Minibinder design against an Azovibrio restrictus acyl-CoA thioesterase

Target sequence: MPKEENMFGDIFGGWVMAHVDLAGGVEAMRYSRGRVATVAVNAFQFHQPVSSGDVVSFYARVLSVGRTSMTIAVEVYAERHPQNPVTVKVTEATLTYVAMGPDGNKRDVPRENA

Starting binder, 86 residues: RNEVRLNDNYTVLIIIQTVTVPRRGEPRDVEISVLLAREDGEWVFIGWRFTGASPEIFSSKDFELDVELEVRGERLTVDVDVREKQ

Co-folded model of the target and the binder:
Amino acid sequence: MPKEENMFGDIFGGWVMAHVDLAGGVEAMRYSRGRVATVAVNAFQFHQPVSSGDVVSFYARVLSVGRTSMTIAVEVYAERHPQNPVTVKVTEATLTYVAMGPDGNKRDVPRENA
Amino acid sequence: RNEVRLNDNYTVLIIIQTVTVPRRGEPRDVEISVLLAREDGEWVFIGWRFTGASPEIFSSKDFELDVELEVRGERLTVDVDVREKQ
Repeated sequence: MPKEENMFGDIFGGWVMAHVDLAGGVEAMRYSRGRVATVAVNAFQFHQPVSSGDVVSFYARVLSVGRTSMTIAVEVYAERHPQNPVTVKVTEATLTYVAMGPDGNKRDVPRENA
Repeated sequence: RNEVRLNDNYTVLIIIQTVTVPRRGEPRDVEISVLLAREDGEWVFIGWRFTGASPEIFSSKDFELDVELEVRGERLTVDVDVREKQ
């Protein structure tokens, strides 16, 4: 038999939260050009469950930047029923990351040369 | 193949989708995460991983992903093919 999660079609927040953190972390690593650490989940809102077979997408963007920290917004959507597609918002979150140096200490977030 | 609606306000996109992988003559449906980033106004592939499969059974280092991206207006089509490495 497939895993029980696949049979019920719903996957609870653990793996969703892990991918929220992955998306936010990738955004923070790219923005700061280096290692980051997750220091807070500031908000987390569940709207709809994820079902087996959904195409799930995680979108991340920088909301604000402090001296060593970055606040990242992540929105999560699911598209279901490929013959009659419906897109639903699964969750949204705001996370805080800090830029880390190679010695394990915090470092300043680089400012973009725009 | 899967299609998602683009949102240009965002710079990282992770898409989770089910793919069929060959495995010793018995194909398996597994979930993968396809990681994309926006670089110079274009969405580019930056990585992938198995999402819902056990790491002991499916390790991404044993597989390759072929990815094709196509943007049409507000939609991004992501075509993937997973192959076992030799």

The site combines a helical face of the target (Trp15, His19, Leu22, Ala23, Val26, Glu27, Arg30) with a sheet edge running from Val55 to Arg61, near Glu75 and Glu79. The binder's second strand lies along that edge, pairing backbone to backbone with target Val56, Phe58 and Ala60. Every structure and outcome here is predicted by a model, and none has been tested experimentally. Each mutant is built on and compared with the reference, the best design up to that point.

Mutant 1. Asn9Ala/Ile15Phe/Ala37Asp/Ile46Gln is predicted to bind more weakly than the starting design. On the binder's second strand, Phe15 rests against target Ser57, which isoleucine only grazed. Binder Asp37 forms a salt bridge with target Arg30, but binder Glu39 loses its own, so the charge pair has simply moved. The hydrogen bond from binder Ser33 to target His19 also disappears.

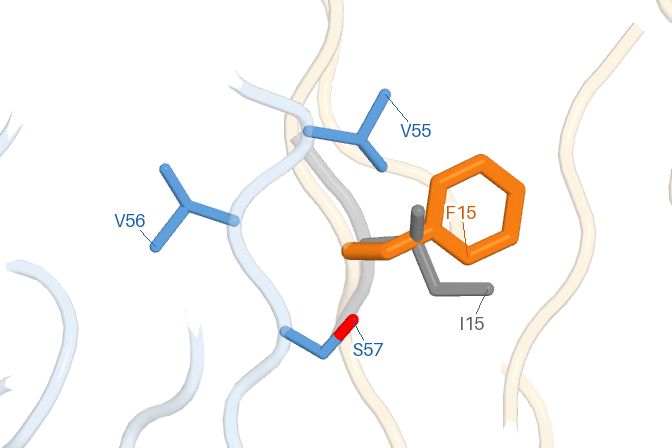
Ile15Phe beside target Val55, Val56 and Ser57, with the old side chain gray, the new one orange and target residues blue. Dashes in these pictures mark polar contacts in a single prediction; the description keeps to bonds found in a majority of the models.

Mutant 2. Asn2Ile/Tyr10Leu/Leu35Trp is expected to hurt badly, and no reliable binding arrangement emerges. In the reference, the binder's loop residue Tyr10 covers target Tyr59, Ala60, Arg61 and Glu75. Losing that ring may matter, as may crowding from tryptophan near target Leu22 and Val26, but the causes cannot be separated.

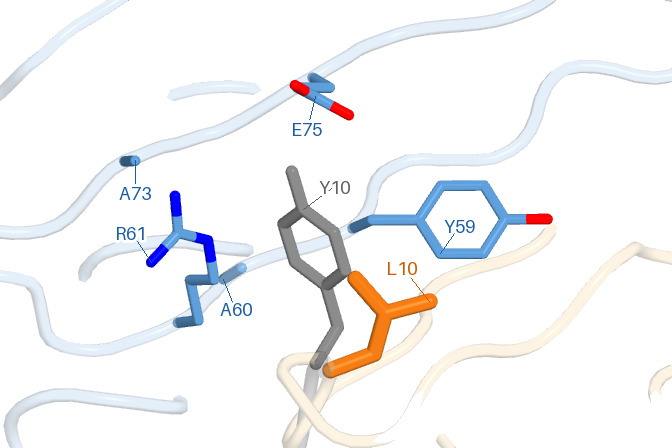
Tyr10Leu with target Tyr59, Ala60, Arg61 and Glu75.

Mutant 3. With Glu3Leu/Tyr10Met/Ala53Ser, predicted binding is weaker. Binder Met10 still reaches target Tyr59 and Arg61, but gives up the packing on Ala60 and Glu75 and the hydrogen bond to the latter. The other mutated positions have little or no target contact, which suggests that a flexible chain fills this patch less well than a flat ring.

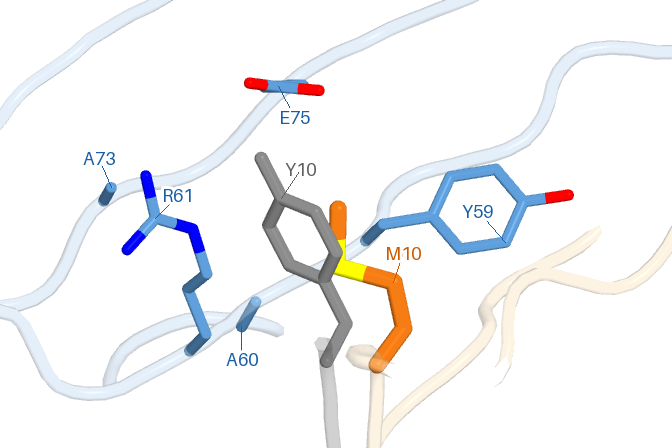
Tyr10Met with target Tyr59, Ala60, Arg61 and Glu75.

Mutant 4. Ile16Thr/Leu35Lys/Arg38Gly/Glu39Arg is expected to hurt severely, leaving the model unable to place the binder with confidence. Binder Ile16 had been nestled against target Trp15, His19 and Phe58, where threonine offers less nonpolar surface. Lysine brings a charge near target Leu22 and Val26, and arginine replaces the acidic partner of target Arg30. Any of these could contribute.

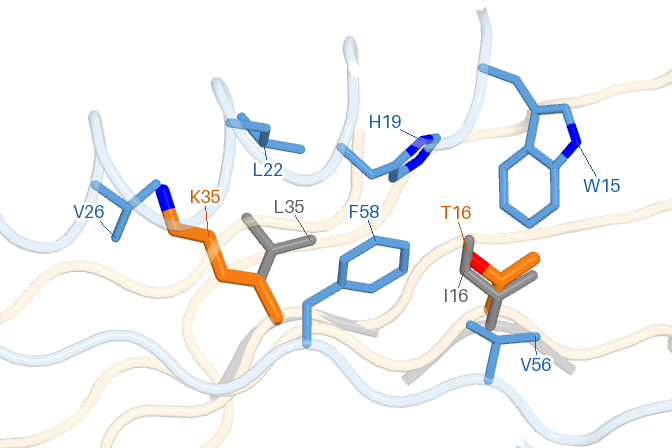
Ile16Thr and Leu35Lys laid onto the earlier design's pose, with target Trp15, His19, Leu22, Val26 and Phe58.

Mutant 5. Tyr10Leu/Ile14Phe/Ala37Gly leaves predicted binding about the same, although the binder docks differently. Binder Ile14 sat among target Leu22, Ala23 and Phe58. Phe14 instead meets target Trp15 and His19, and its backbone pairs with target Val56 in place of Phe58. Binder Leu10 moves to target Ser57 and Tyr59, while Gly37 leaves target Arg30. The strand appears to have slid along the edge, so this tie says little about leucine in the original position.

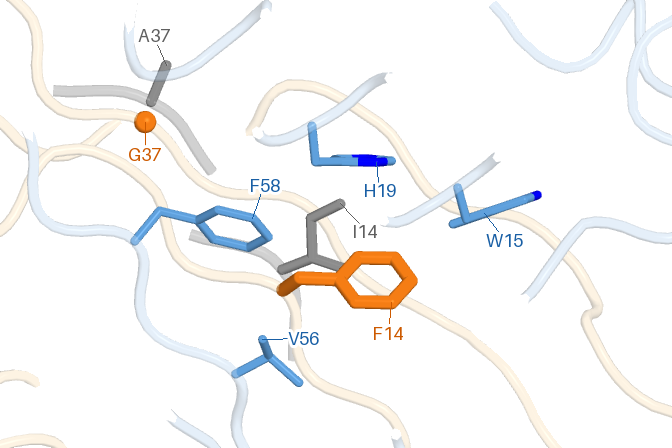
Ile14Phe and Ala37Gly, with the old binder laid onto the new pose, near target Trp15, His19, Val56 and Phe58.

Mutant 6. Asn2Val/Ile15Val/Ala53Met is predicted to bind more tightly and becomes the reference. Binder Met53 reaches from a loop to target Trp15, which alanine did not steadily touch. Binder Val2 keeps the contact with target Val55, now with a nonpolar side chain. Binder Val15 makes little contact, but neighbouring Ile16 gains packing on target Val56. Better hydrophobic contact at this end of the site is a plausible explanation, with no single mutation isolated.

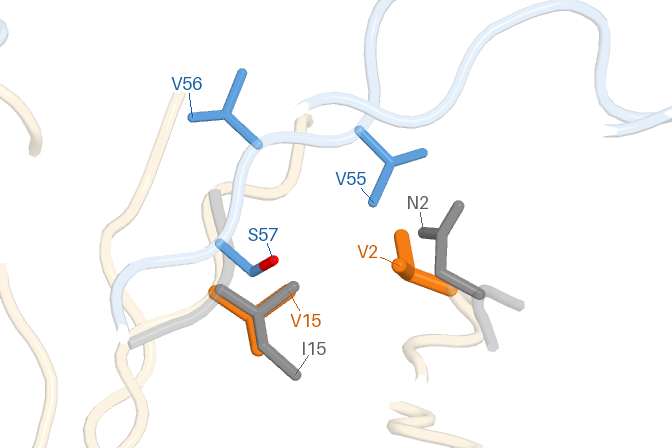
Ile15Val and Asn2Val beside target Val55, Val56 and Ser57.

Mutant 7. Glu3Asp/Tyr10Phe/Glu39Asp/Ile46Ala is expected to hurt. Binder Phe10 preserves the ring's packing but cannot hydrogen-bond to target Glu75. The shorter binder Asp39 retains the salt bridge to target Arg30 without lying against it, and Ala46 loses a faint contact with target Val26 and Arg30. It is unclear which of these small losses matters.

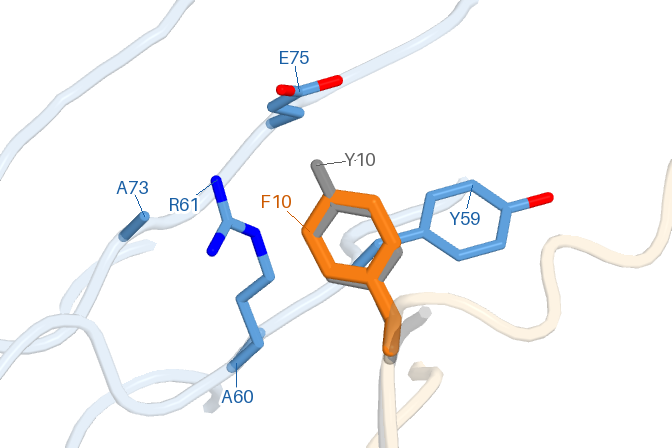
Tyr10Phe with target Tyr59, Ala60, Arg61 and Glu75.

Mutant 8. Val2Phe/Leu13Ile/Val15Met is predicted to bind much more weakly. The contacts offer little explanation: binder Phe2 stays on target Val55, binder Ile13 stays on target Tyr59, and binder Met15 adds packing on target Val55. Two larger side chains around that valine might crowd the strand pairing.

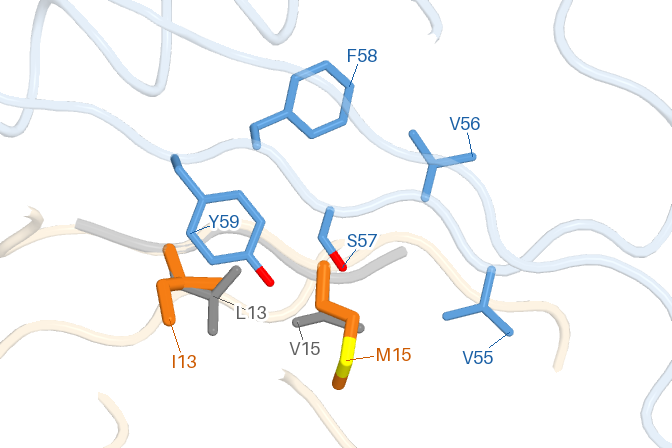
Leu13Ile and Val15Met along target Val55 to Tyr59.

Mutant 9. Arg5Pro is expected to help, and the mutant takes over as the reference. This position in the binder's first strand makes a backbone hydrogen bond to target Tyr59 both before and after, so the contacts do not account for the gain. Proline restricts the backbone and may hold it in a suitable shape.

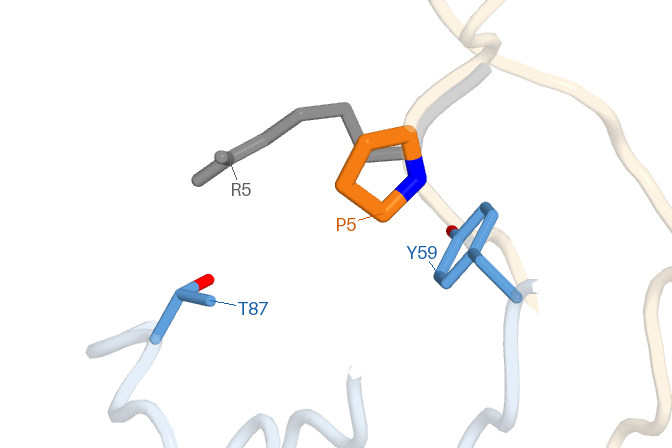
Arg5Pro near target Tyr59 and Thr87.

Mutant 10. For Val12Leu/Leu13Val/Glu39Leu/Arg49Leu, predicted binding is far weaker and the binder shifts. Binder Val12 packed against target Val26 and Glu27 and paired with the backbone of target Ala60, none of which leucine maintains. The binder also loses its contacts from positions 5, 7 and 13 to target Tyr59, from 49 to target Leu22, and its salt bridge to target Arg30. The damage spans both the sheet edge and the helix.

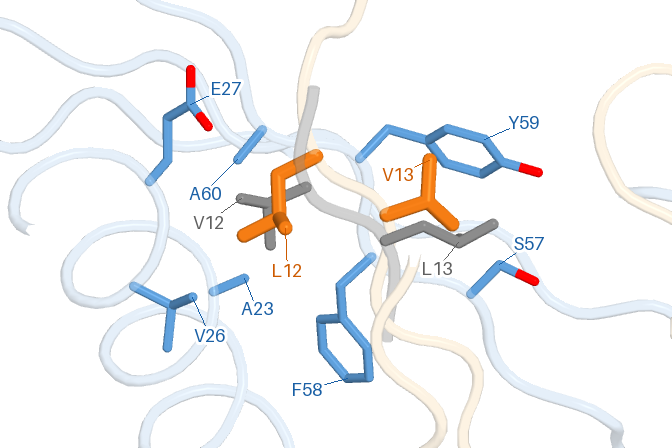
Val12Leu and Leu13Val with target Ala23, Val26, Glu27, Tyr59 and Ala60.

Mutant 11. Glu3Ser/Tyr10Phe/Thr11Ser/Leu35Phe is predicted to bind more tightly and is carried forward as the reference. On the binder's third strand, Phe35 lies against target Leu22 and Val26, a hydrophobic patch that leucine hardly reached. Binder Ser3 removes a negative charge near target Glu79. These changes may outweigh the side-chain hydrogen bonds lost from binder positions 10 and 11 to target Glu75 and Glu27. Since Tyr10Phe also appears in mutant 7, it does not decide the outcome alone.

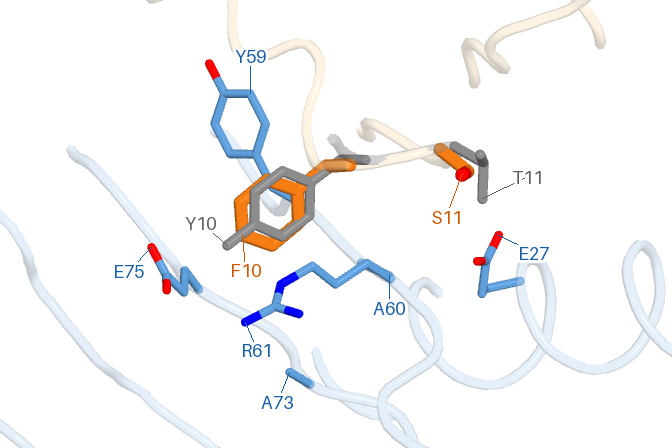
Tyr10Phe and Thr11Ser with target Glu27, Tyr59, Ala60, Arg61 and Glu75.

Mutant 12. Pro5His/Val12Trp/Ile46Asp is expected to hurt. Binder His5 gains contacts with target Tyr77 and Thr87, while binder Trp12 keeps its backbone pairing and spreads over target Ala23, Val26 and Arg30. However, binder Phe35 comes off target Leu22, binder Ile16 stops packing on target Val56, and binder Ser33 loses target His19. The large indole may prop the binder away from the helix, though giving up the proline could also contribute.

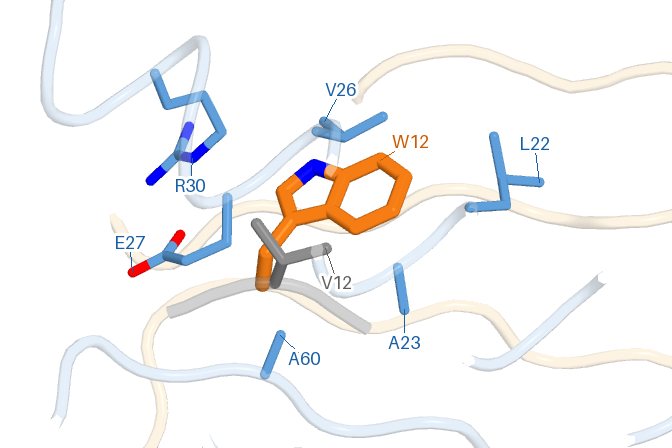
Val12Trp among target Leu22, Ala23, Val26, Glu27 and Arg30.

Mutant 13. Ser3Pro/Ser11Pro/Ile14Glu/Ala37Val is predicted to bind more weakly. Binder Pro11 has no amide hydrogen, and its backbone bond to target Ala60 is gone. Binder Glu14 hydrogen-bonds to target His19 but abandons target Leu22 and Ala23, placing a charge in a largely nonpolar groove. Both are likely costs. Binder Val37 touches target Arg30 as alanine did.

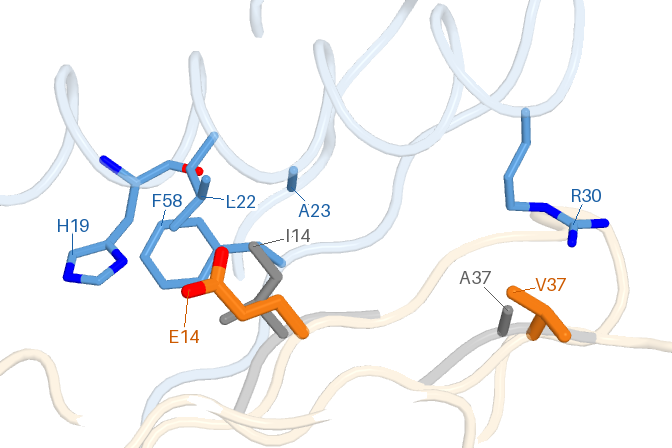
Ile14Glu and Ala37Val with target His19, Leu22, Ala23, Arg30 and Phe58.

Mutant 14. Val12Thr is expected to make little difference, so the reference stands. Threonine has valine's branched shape, keeps the packing on target Val26 and Glu27, and adds hydrogen bonds to target Glu27 and Arg30. The cost of stripping water from these polar groups may cancel the benefit. Binder Ser33 also loses its bond to target His19.

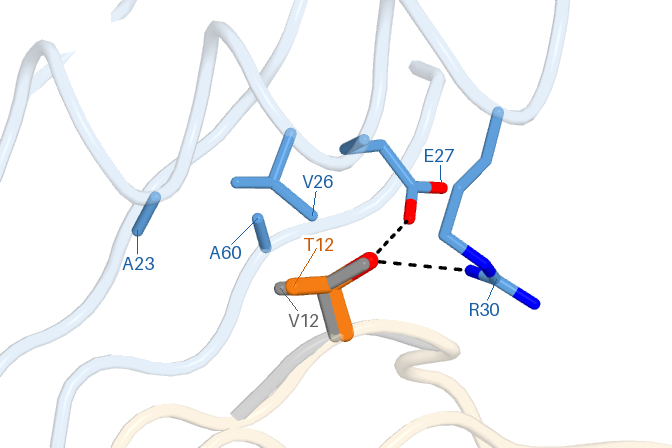
Val12Thr with target Val26, Glu27, Arg30 and Ala60.

Mutant 15. Val4Met is expected to hurt. Valine in the binder's first strand brushes target Val55, Ser57, Tyr59 and Glu79, whereas methionine brushes only Ser57 and Tyr59. Such light contacts explain little, but a compact, branched residue may support the strand better than a longer one.

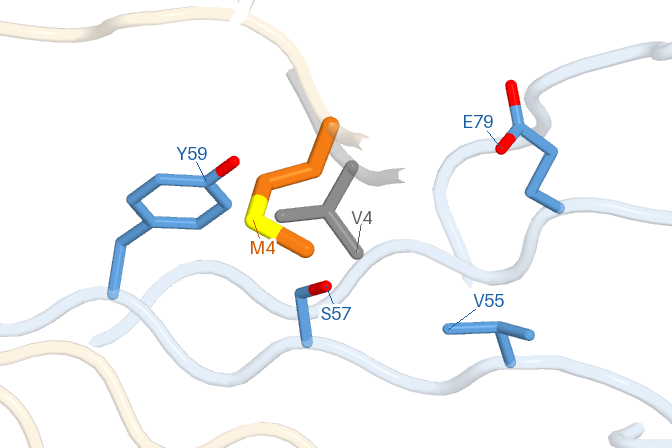
Val4Met near target Val55, Ser57, Tyr59 and Glu79.

Mutant 16. Val4Trp/Phe10Leu/Ile46Glu/Arg49Lys is predicted to bind far more weakly, in a different arrangement. Binder Trp4 presses on target Val55, Ser57 and Glu79, and binder Lys49 meets target Trp15. Binder Leu10 leaves target Ala60, Arg61 and Glu75 for Ser57 and Tyr59, as in mutant 5. No mutant with leucine here reliably keeps the original docking, suggesting that the ring helps set the strand's position.

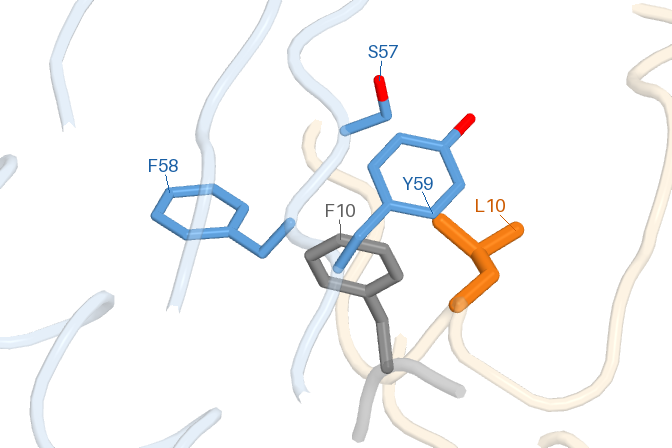
Phe10Leu, with the old binder laid onto the new pose, beside target Ser57, Phe58 and Tyr59.

Mutant 17. With Phe10Tyr/Val12Thr/Ile16Val, predicted binding is essentially unchanged. Binder Tyr10 restores the hydrogen bond to target Glu75, and binder Thr12 again bonds to target Glu27 and Arg30. Binder Val16 stays on target Phe58 but trades packing on target His19 and Val56 for Trp15. The extra polar contacts bring no net gain in this combination.

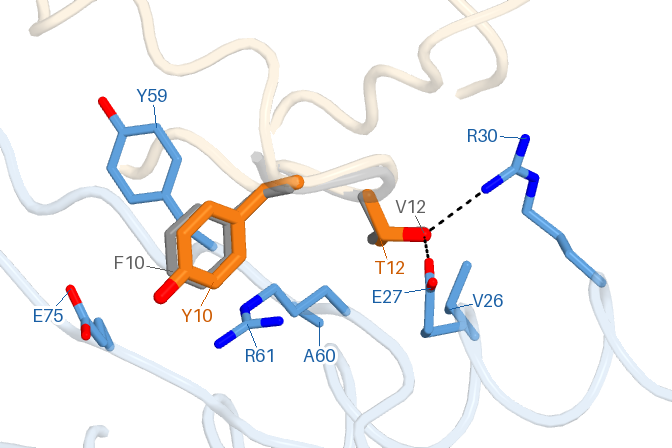
Val12Thr and Phe10Tyr with target Val26, Glu27, Arg30, Tyr59, Arg61 and Glu75.

Mutant 18. Ile16Val alone is expected neither to help nor to hurt, and is not kept. Binder Val16 maintains the backbone pairing with target Val56 and the packing on target Phe58, again exchanging side-chain contact with target His19 and Val56 for Trp15. Either branched hydrophobic residue seems to suit this pocket.

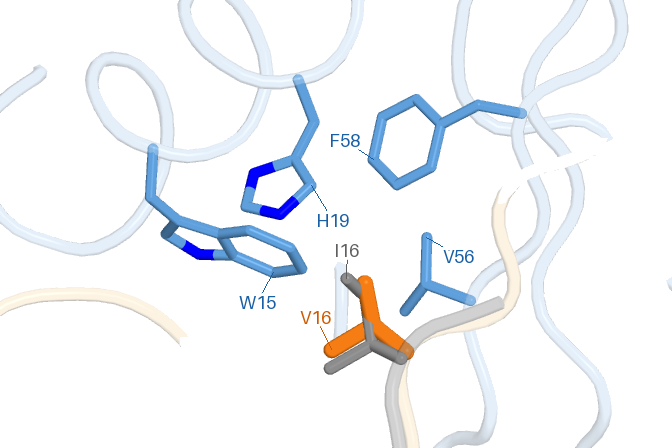
Ile16Val with target Trp15, His19, Val56 and Phe58.

The best design is mutant 11, which carries Asn2Val/Glu3Ser/Arg5Pro/Tyr10Phe/Thr11Ser/Ile15Val/Leu35Phe/Ala53Met relative to the start. It is predicted to bind much more tightly than the starting design, and its interface is modelled with confidence.

Final sequence: RVSVPLNDNFSVLIVIQTVTVPRRGEPRDVEISVFLAREDGEWVFIGWRFTGMSPEIFSSKDFELDVELEVRGERLTVDVDVREKQ

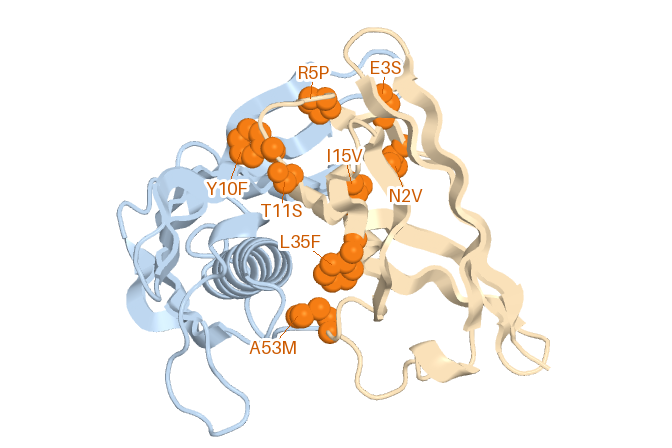
The final complex, with the target pale blue, the binder pale orange and side chains that differ from the start as orange spheres.

For this target, the predictions favor a strand that pairs with the sheet edge through binder positions 11, 12, 14 and 16. Side chains facing the target helix are best compact and branched: valine or threonine at binder position 12, isoleucine at 14, and isoleucine or valine at 16. Binder position 10 suits an aromatic ring over target Tyr59, Arg61 and Glu75, with the hydroxyl optional.

Around this core, the favored binder has Val2 on target Val55, Leu13 on target Tyr59, Phe35 on target Leu22 and Val26, and Glu39 paired with target Arg30. Single mutations support proline over arginine at binder position 5 and valine over methionine at 4, while the other gains come from combinations.

The predictions argue against bulky replacements at binder positions 2, 4, 12 and 15, proline at 11, and charges at 14 or 35, although most of these were tried only alongside other mutations. Additional hydrogen bonds to target Glu27, Arg30 and Glu75 show no clear predicted benefit, so preserving the strand pairing and hydrophobic fit comes first.